Student: Here is the target, a DUF2507 domain-containing protein from Bacillaceae: MESRDETFGYDLLRNDILKEVFGQEHDSILYWVGKALARKYPLHTIEETIDFFEKANWGTLSLVKEKKQERLFELRGEWMDKKDDRCYQLEAGFLAQQVETWLSSYTAATQTKKKGIIHIQVESDLHDAIEA

And here is the starting nanobody: ELQLVESGGGLVQAGGSLTVSCAASGRTENVFYMGWSRQAPGKERELVAGIFDFGEIKYADTVKGRFTISRDNAKNTLYLQMNSLKPEDTAMYYCAAAEFFEYGDIVAYWGQGTQVTVSG

Co-folded model of the target and the binder:
Amino acid sequence: MESRDETFGYDLLRNDILKEVFGQEHDSILYWVGKALARKYPLHTIEETIDFFEKANWGTLSLVKEKKQERLFELRGEWMDKKDDRCYQLEAGFLAQQVETWLSSYTAATQTKKKGIIHIQVESDLHDAIEA
Amino acid sequence: ELQLVESGGGLVQAGGSLTVSCAASGRTENVFYMGWSRQAPGKERELVAGIFDFGEIKYADTVKGRFTISRDNAKNTLYLQMNSLKPEDTAMYYCAAAEFFEYGDIVAYWGQGTQVTVSG
């Protein structure tokens, strides 16, 4: 039996408080909140991003596939093995904006949950790239 | 220490128009979101409209085409223009704001609300 009460305050924010603020549009809004947060906390490498996820109590992030226009991340947290009401659009939007900044190209992310793991697919459109 | 004060509510006939305002005071530099929610008696609070600091705007499906959200950054004031009002728009309207805090934490603020009553 693991102890999870160390992150109770953060769970309250993610599972209850933000849902009250954003209401029925919570999930779609949270994606844009993630993008706004990434603009506030610009990161420069995958390693910095992994560290940020740990510090923010978002979980353990790993990059499992990387191509020019595609990145697949996996996100794990001990709370994900149990009842988990958290919406991961926040993390998806955050990653989309970080990668968009790195590549100077329109980037979007989608997320799905399978068997206690969150998969975040990040895809970039090089047609919208701004030349460096 | 962000403070939100709504004003402009009142009684209006169905089909009419009304503008509500939300004045923000205090430290506003980390605010990334301001928006309007409403709660009718016996119902759950619902998002009406919201605006992000980079210009993205969201509306509930029930108000699209009738309501317009805008923000005057010089006055730190959020507006909601409500047109073609219906009795089901009757509710207490709340201003909300969210700001980023350390390590990506978020703090939310609510105003006290302003009543909008649509007769007819």

How does it sit on the target?

Tutor: All structures and binding outcomes here are computed estimates, not measurements. Numbering runs sequentially along each chain rather than by an antibody scheme.

The nanobody covers a largely helical surface. In CDR1, F32 and Y33 touch target V33 and F22 respectively, while N30 hydrogen-bonds to target K40. In CDR2, F52, F54, E56 and K58 gather around target W32. CDR3 sets F100 against target V33, A36, L37 and K40, and I106 against target L13 and L18. Framework residues L47 and W110 also make contact.

Student: Does F54→G in CDR2 reduce binding to the target?

Tutor: No, it increases predicted binding. The phenylalanine lies against target W32 and A36, whereas glycine only grazes target R39. Binder D53 and E56 now form salt bridges with that arginine, and binder K58 meets target E25. Removing the ring may let the neighboring acids reach their partner. This variant becomes the incumbent, the design that further mutations build on.

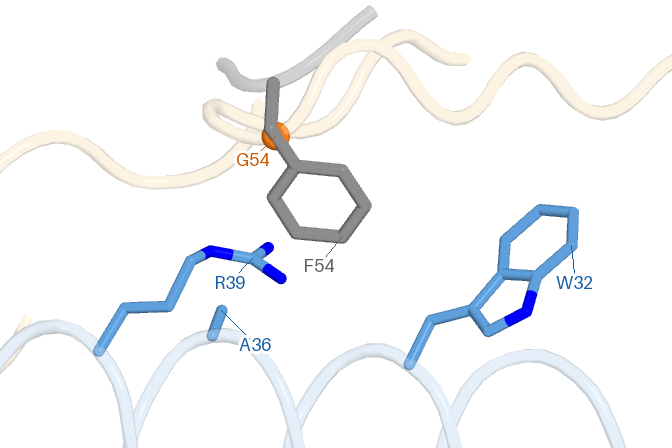
F54→G beside target W32, A36 and R39, with the old side chain gray, the new one orange and target residues blue. Each close-up shows one of several predicted models, with close polar atoms joined by dashes; the discussion ignores those that don't recur across predictions.

Student: Suppose I introduce E56→D. What happens to binding?

Tutor: Predicted binding drops sharply, so E56 stays. The glutamate rests against target W32 and pairs with target R39, but the aspartate variant has no reliable placement. Aspartate keeps the charge and is one methylene shorter, which suggests that reach matters.

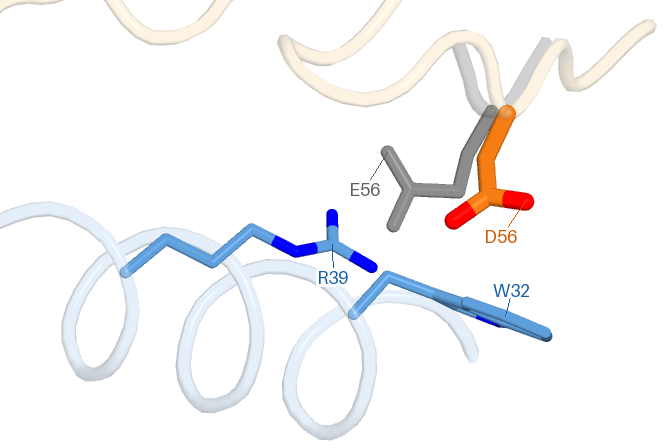
E56→D with target W32 and R39.

Student: Does the nanobody's F52→V do anything to binding at all?

Tutor: Yes, it is predicted to weaken it greatly. This CDR2 ring contacts target I29, W32 and V33, and with valine no convincing complex emerges. A small branched side chain probably cannot span that hydrophobic patch.

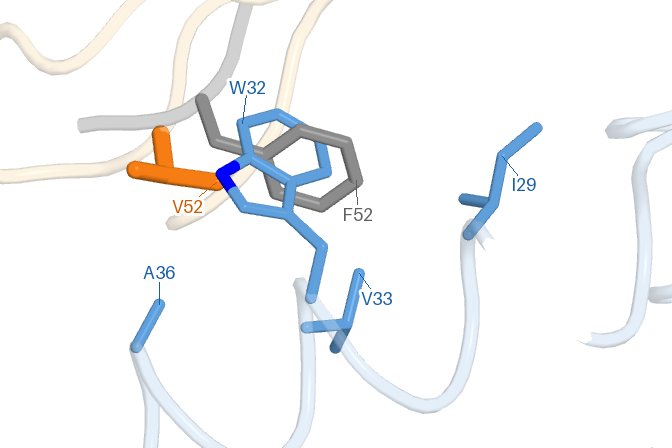
F52→V with target I29, W32, V33 and A36.

Student: Describe how the F32→L variant binds compared with the incumbent.

Tutor: It is modelled to bind far more weakly. In the incumbent, F32 of CDR1 covers target V33 and A36, while the leucine variant's position is uncertain. Leucine is hydrophobic too, so the flat shape of the ring may be what suits these small side chains.

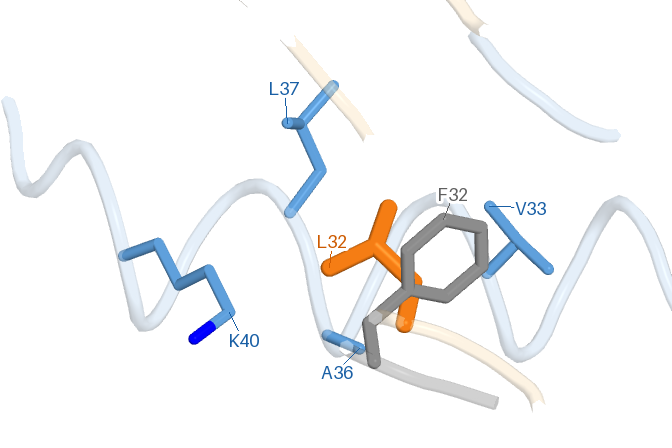
F32→L with target V33, A36, L37 and K40.

Student: Does D105→N in CDR3 reduce binding?

Tutor: No, predicted binding holds about level. A salt bridge with target R4 gives way to contact with target Y10. Binder Y33, F52 and W110 also gain contacts with target V21, F22 and E20 respectively. The gains may offset the lost charge pair, or that pair may contribute little. The incumbent keeps D105.

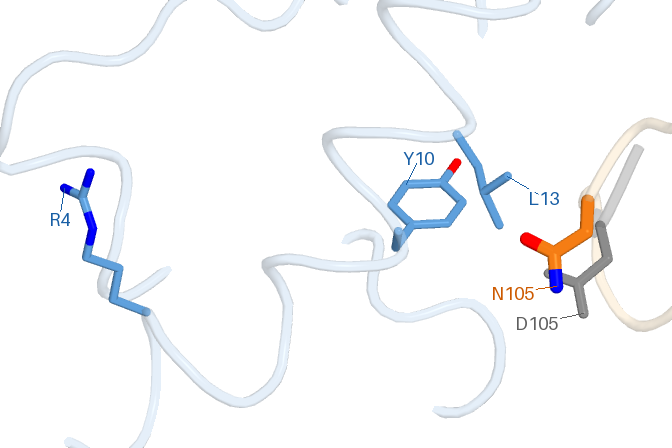
D105→N with target R4, Y10 and L13.

Student: What happens if I introduce F100→P in the same loop?

Tutor: Computed binding falls steeply. F100 lies along target V33, A36, L37 and K40, and the proline variant cannot be placed with confidence. Proline both removes the aromatic surface and constrains the backbone, and either could be responsible.

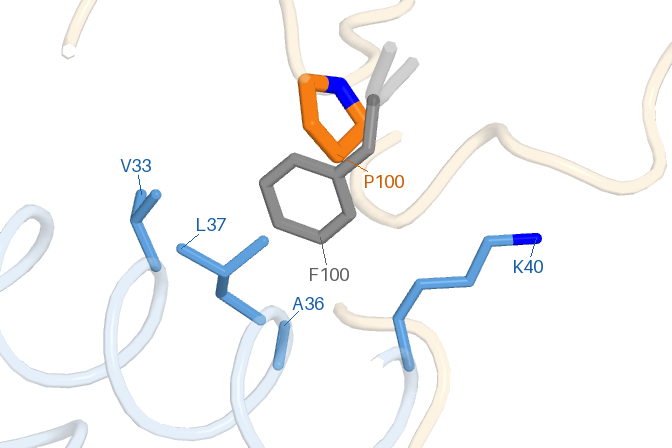
F100→P laid onto the earlier design's pose, with target V33, A36, L37 and K40.

Student: Does Y33→V in CDR1 have any effect?

Tutor: Yes, binding is expected to be much weaker. Tyrosine meets target F22, one aromatic ring against another, whereas valine yields no dependable bound structure. It lacks both the ring and the hydroxyl, so this variant cannot separate their roles.

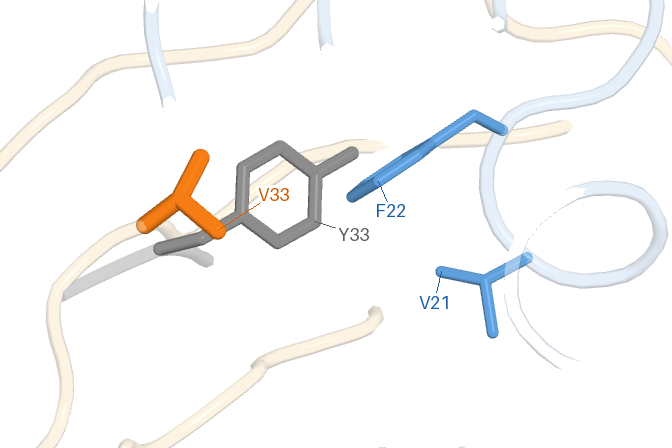
Y33→V with target V21 and F22.

Student: How does the I57→T variant compare with the incumbent?

Tutor: It binds more weakly in the prediction, so I57 stays. This CDR2 isoleucine only brushes target W32, and threonine makes no consistent contact. Elsewhere, binder K58 loses target W32 and binder D105 loses its salt bridge to target R4, although binder L47 gains a backbone hydrogen bond to target Q24. The effect looks indirect, perhaps through how the loop is supported.

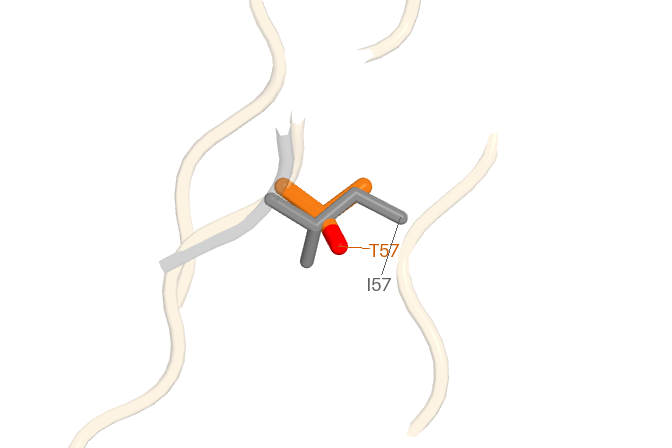
I57→T, with no target residue near enough to draw.

Student: Does Y103→V in CDR3 reduce binding?

Tutor: No, predicted binding improves. Tyrosine contacts the target's F52, K55 and A56 and makes a backbone hydrogen bond to target Y41. Valine nestles against Y41 itself, and binder Y33 gains contact with target V21. A compact side chain may let the loop seat more comfortably. The new incumbent carries both F54→G and Y103→V.

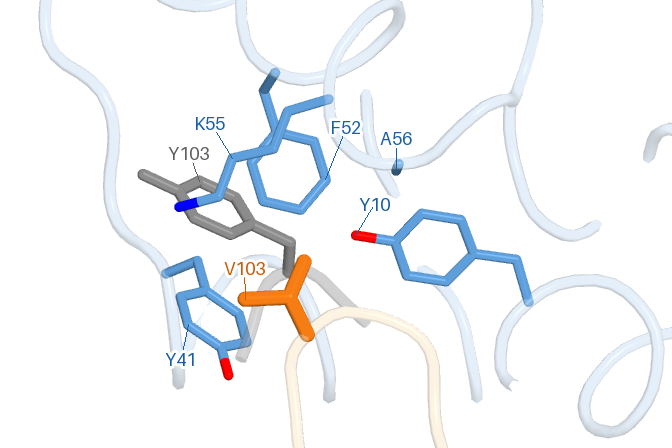
Y103→V with target Y10, Y41, F52, K55 and A56.

Student: Suppose I put F52→W into the nanobody. What happens?

Tutor: Modelled binding decreases greatly. The phenylalanine now touches target F22 as well as I29, W32 and V33, but tryptophan leaves the complex without a trustworthy arrangement. Since smaller valine also fares badly, this site seems to need a close match in size and shape.

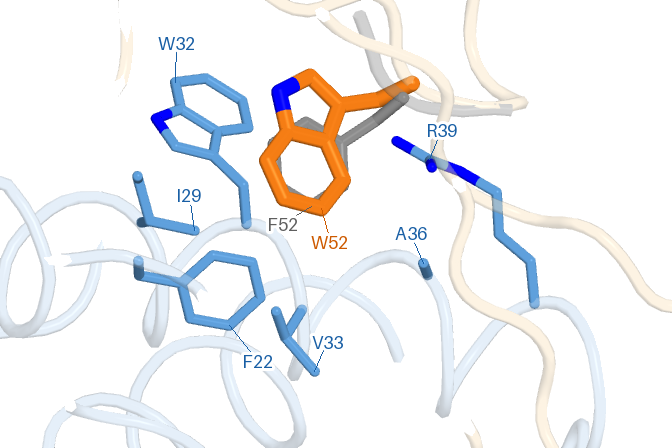
F52→W with target F22, I29, W32, V33, A36 and R39.

Student: Does Y33→F do anything to binding?

Tutor: Yes, it weakens predicted binding by a wide margin. Tyrosine touches target V21 and F22, while phenylalanine keeps only F22. Target I29 also exchanges its contact with binder K58 for one with binder L47. These modest shifts don't explain so large a loss. Both replacements at this position lack the hydroxyl, which suggests it matters, though no hydrogen bond from it to the target appears.

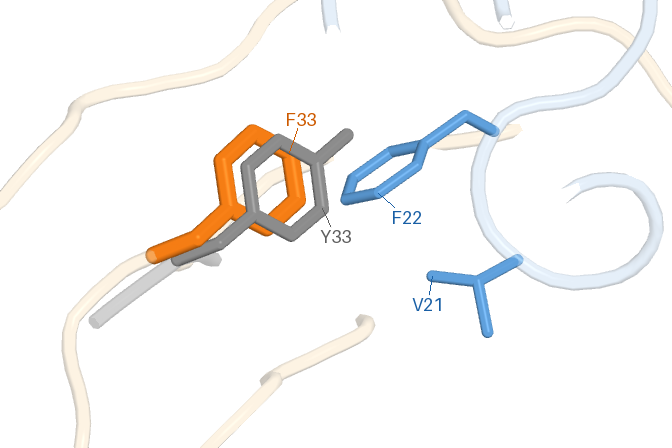
Y33→F with target V21 and F22.

Student: Describe how the F100→L variant binds relative to the incumbent.

Tutor: Far more weakly, by prediction. The incumbent's ring rests on target A36, L37 and K40, and leucine gives no credible binding mode. Leucine is hydrophobic without proline's backbone restriction, so the two variants together point to a need for the broad aromatic face.

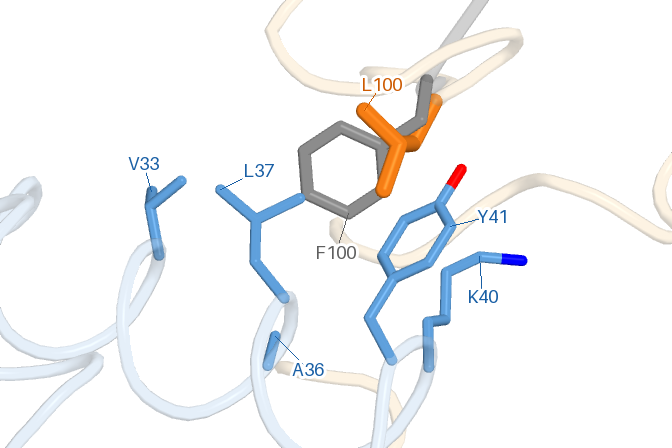
F100→L with target V33, A36, L37, K40 and Y41.

Student: Does E56→M reduce binding?

Tutor: Yes, it reduces computed binding severely. Glutamate both touches target W32 and bridges to target R39, while the methionine variant finds no well-defined fit. Methionine offers length without charge, and aspartate offers charge without length, so the position appears to need both.

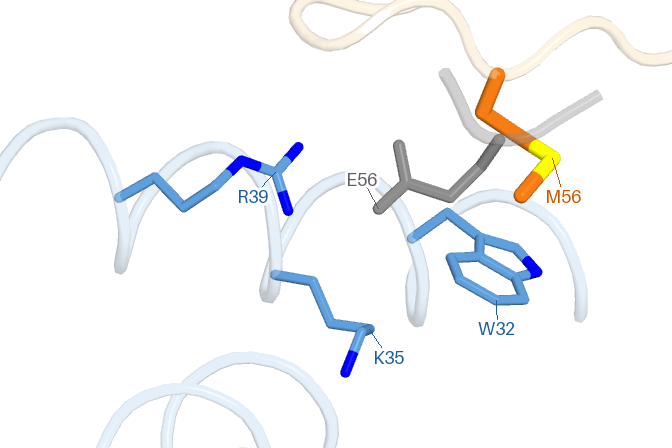
E56→M with target W32, K35 and R39.

Student: If I introduce K58→Y in CDR2, what happens?

Tutor: Binding is predicted to increase. Lysine touches target E25 and I29 and forms a salt bridge with E25, whereas tyrosine keeps just I29. Meanwhile binder L47 gains target F22, and binder W110 adds a hydrogen bond to target E20. A ring against isoleucine, together with those framework contacts, may outweigh the salt bridge. K58→Y joins the incumbent.

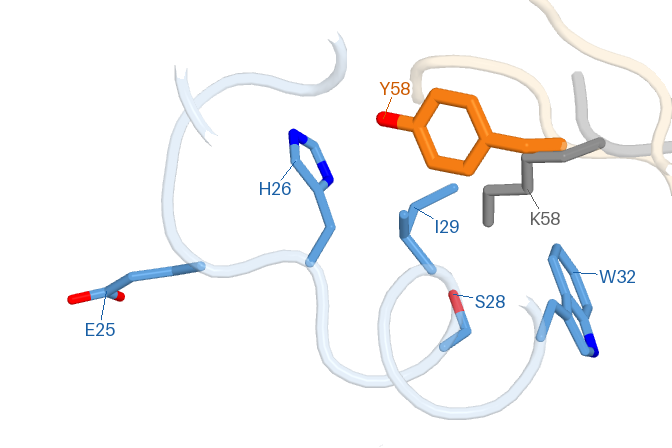
K58→Y with target E25, H26, S28, I29 and W32.

Student: Does G54→E make any difference?

Tutor: Yes, expected binding is much weaker. Glutamate presses against target R39, which glycine only skims, and binder Y58 gains target W32. However, binder F52 loses target F22, and binder W110 loses its hydrogen bond to target E20. With glycine ahead of both phenylalanine and glutamate, a sizeable side chain here may disturb the wider fit, even when its charge complements the target.

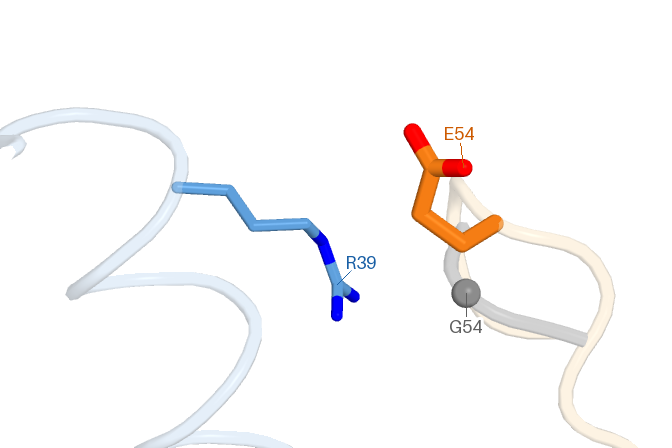
G54→E with target R39.

Student: How does the D53→V variant bind compared with the incumbent?

Tutor: It is predicted to bind far more weakly. This CDR2 position trades a salt bridge with target R39 for hydrophobic contact with target A36. Binder E56 gains a salt bridge to target K35, but binder I106 loses target I17, and binder W110 loses its hydrogen bond to target E20. The new contacts apparently cannot replace an acid beside the arginine.

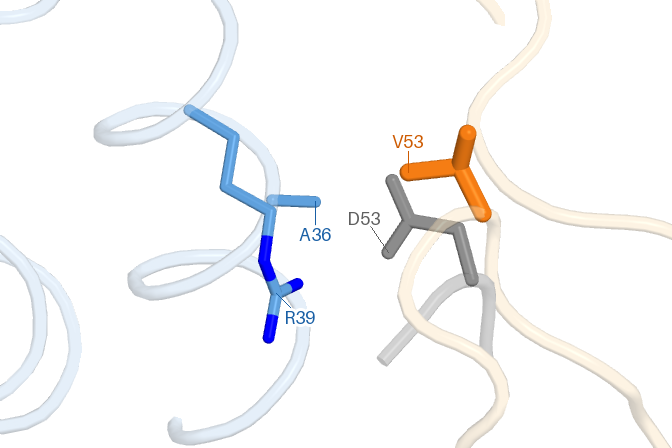
D53→V with target A36 and R39.

Student: Which design ranks highest overall?

Tutor: The incumbent with F54→G, Y103→V and K58→Y. Its predicted binding is far better than the starting design's, and its interface is modelled with confidence.

Its sequence is: ELQLVESGGGLVQAGGSLTVSCAASGRTENVFYMGWSRQAPGKERELVAGIFDGGEIYYADTVKGRFTISRDNAKNTLYLQMNSLKPEDTAMYYCAAAEFFEVGDIVAYWGQGTQVTVSG

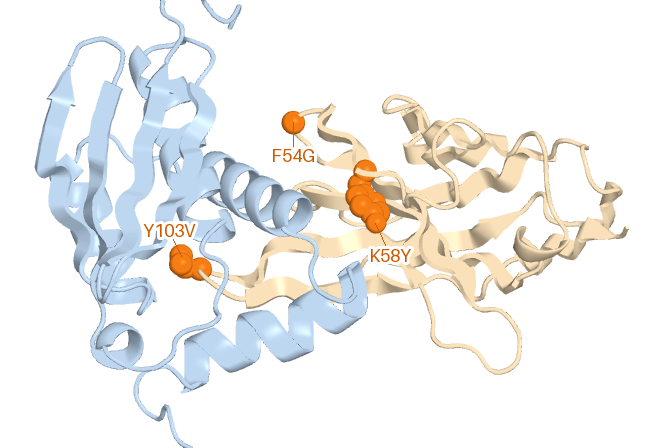
The whole final complex, with the target pale blue, the binder pale orange and the side chains that differ from the start as orange spheres.

Student: So what does this target want from a binder?

Tutor: The predictions favor closely fitted aromatic rings on the target's helices. That means phenylalanine at binder positions 32, 52 and 100, together covering target F22, I29, W32, V33, A36, L37 and K40, and tyrosine at binder position 33 against target V21 and F22. They also favor two acids facing target R39, binder D53 and the longer E56, with glycine at binder position 54.

Around that core, they prefer tyrosine to lysine at binder position 58, against target I29, and valine to tyrosine at binder position 103, against target Y41. Binder I57 is worth keeping despite its scant contact, while binder position 105 accepts aspartate or asparagine. Binder N30, L47, I106 and W110 also contact the target, though no variant tests them.

The predictions argue against resizing or reshaping the core rings, removing the hydroxyl of binder Y33, shortening binder E56, making either of the two acids hydrophobic, or adding bulk at binder position 54. At the core of this interface, even chemically conservative mutations carry a large predicted cost.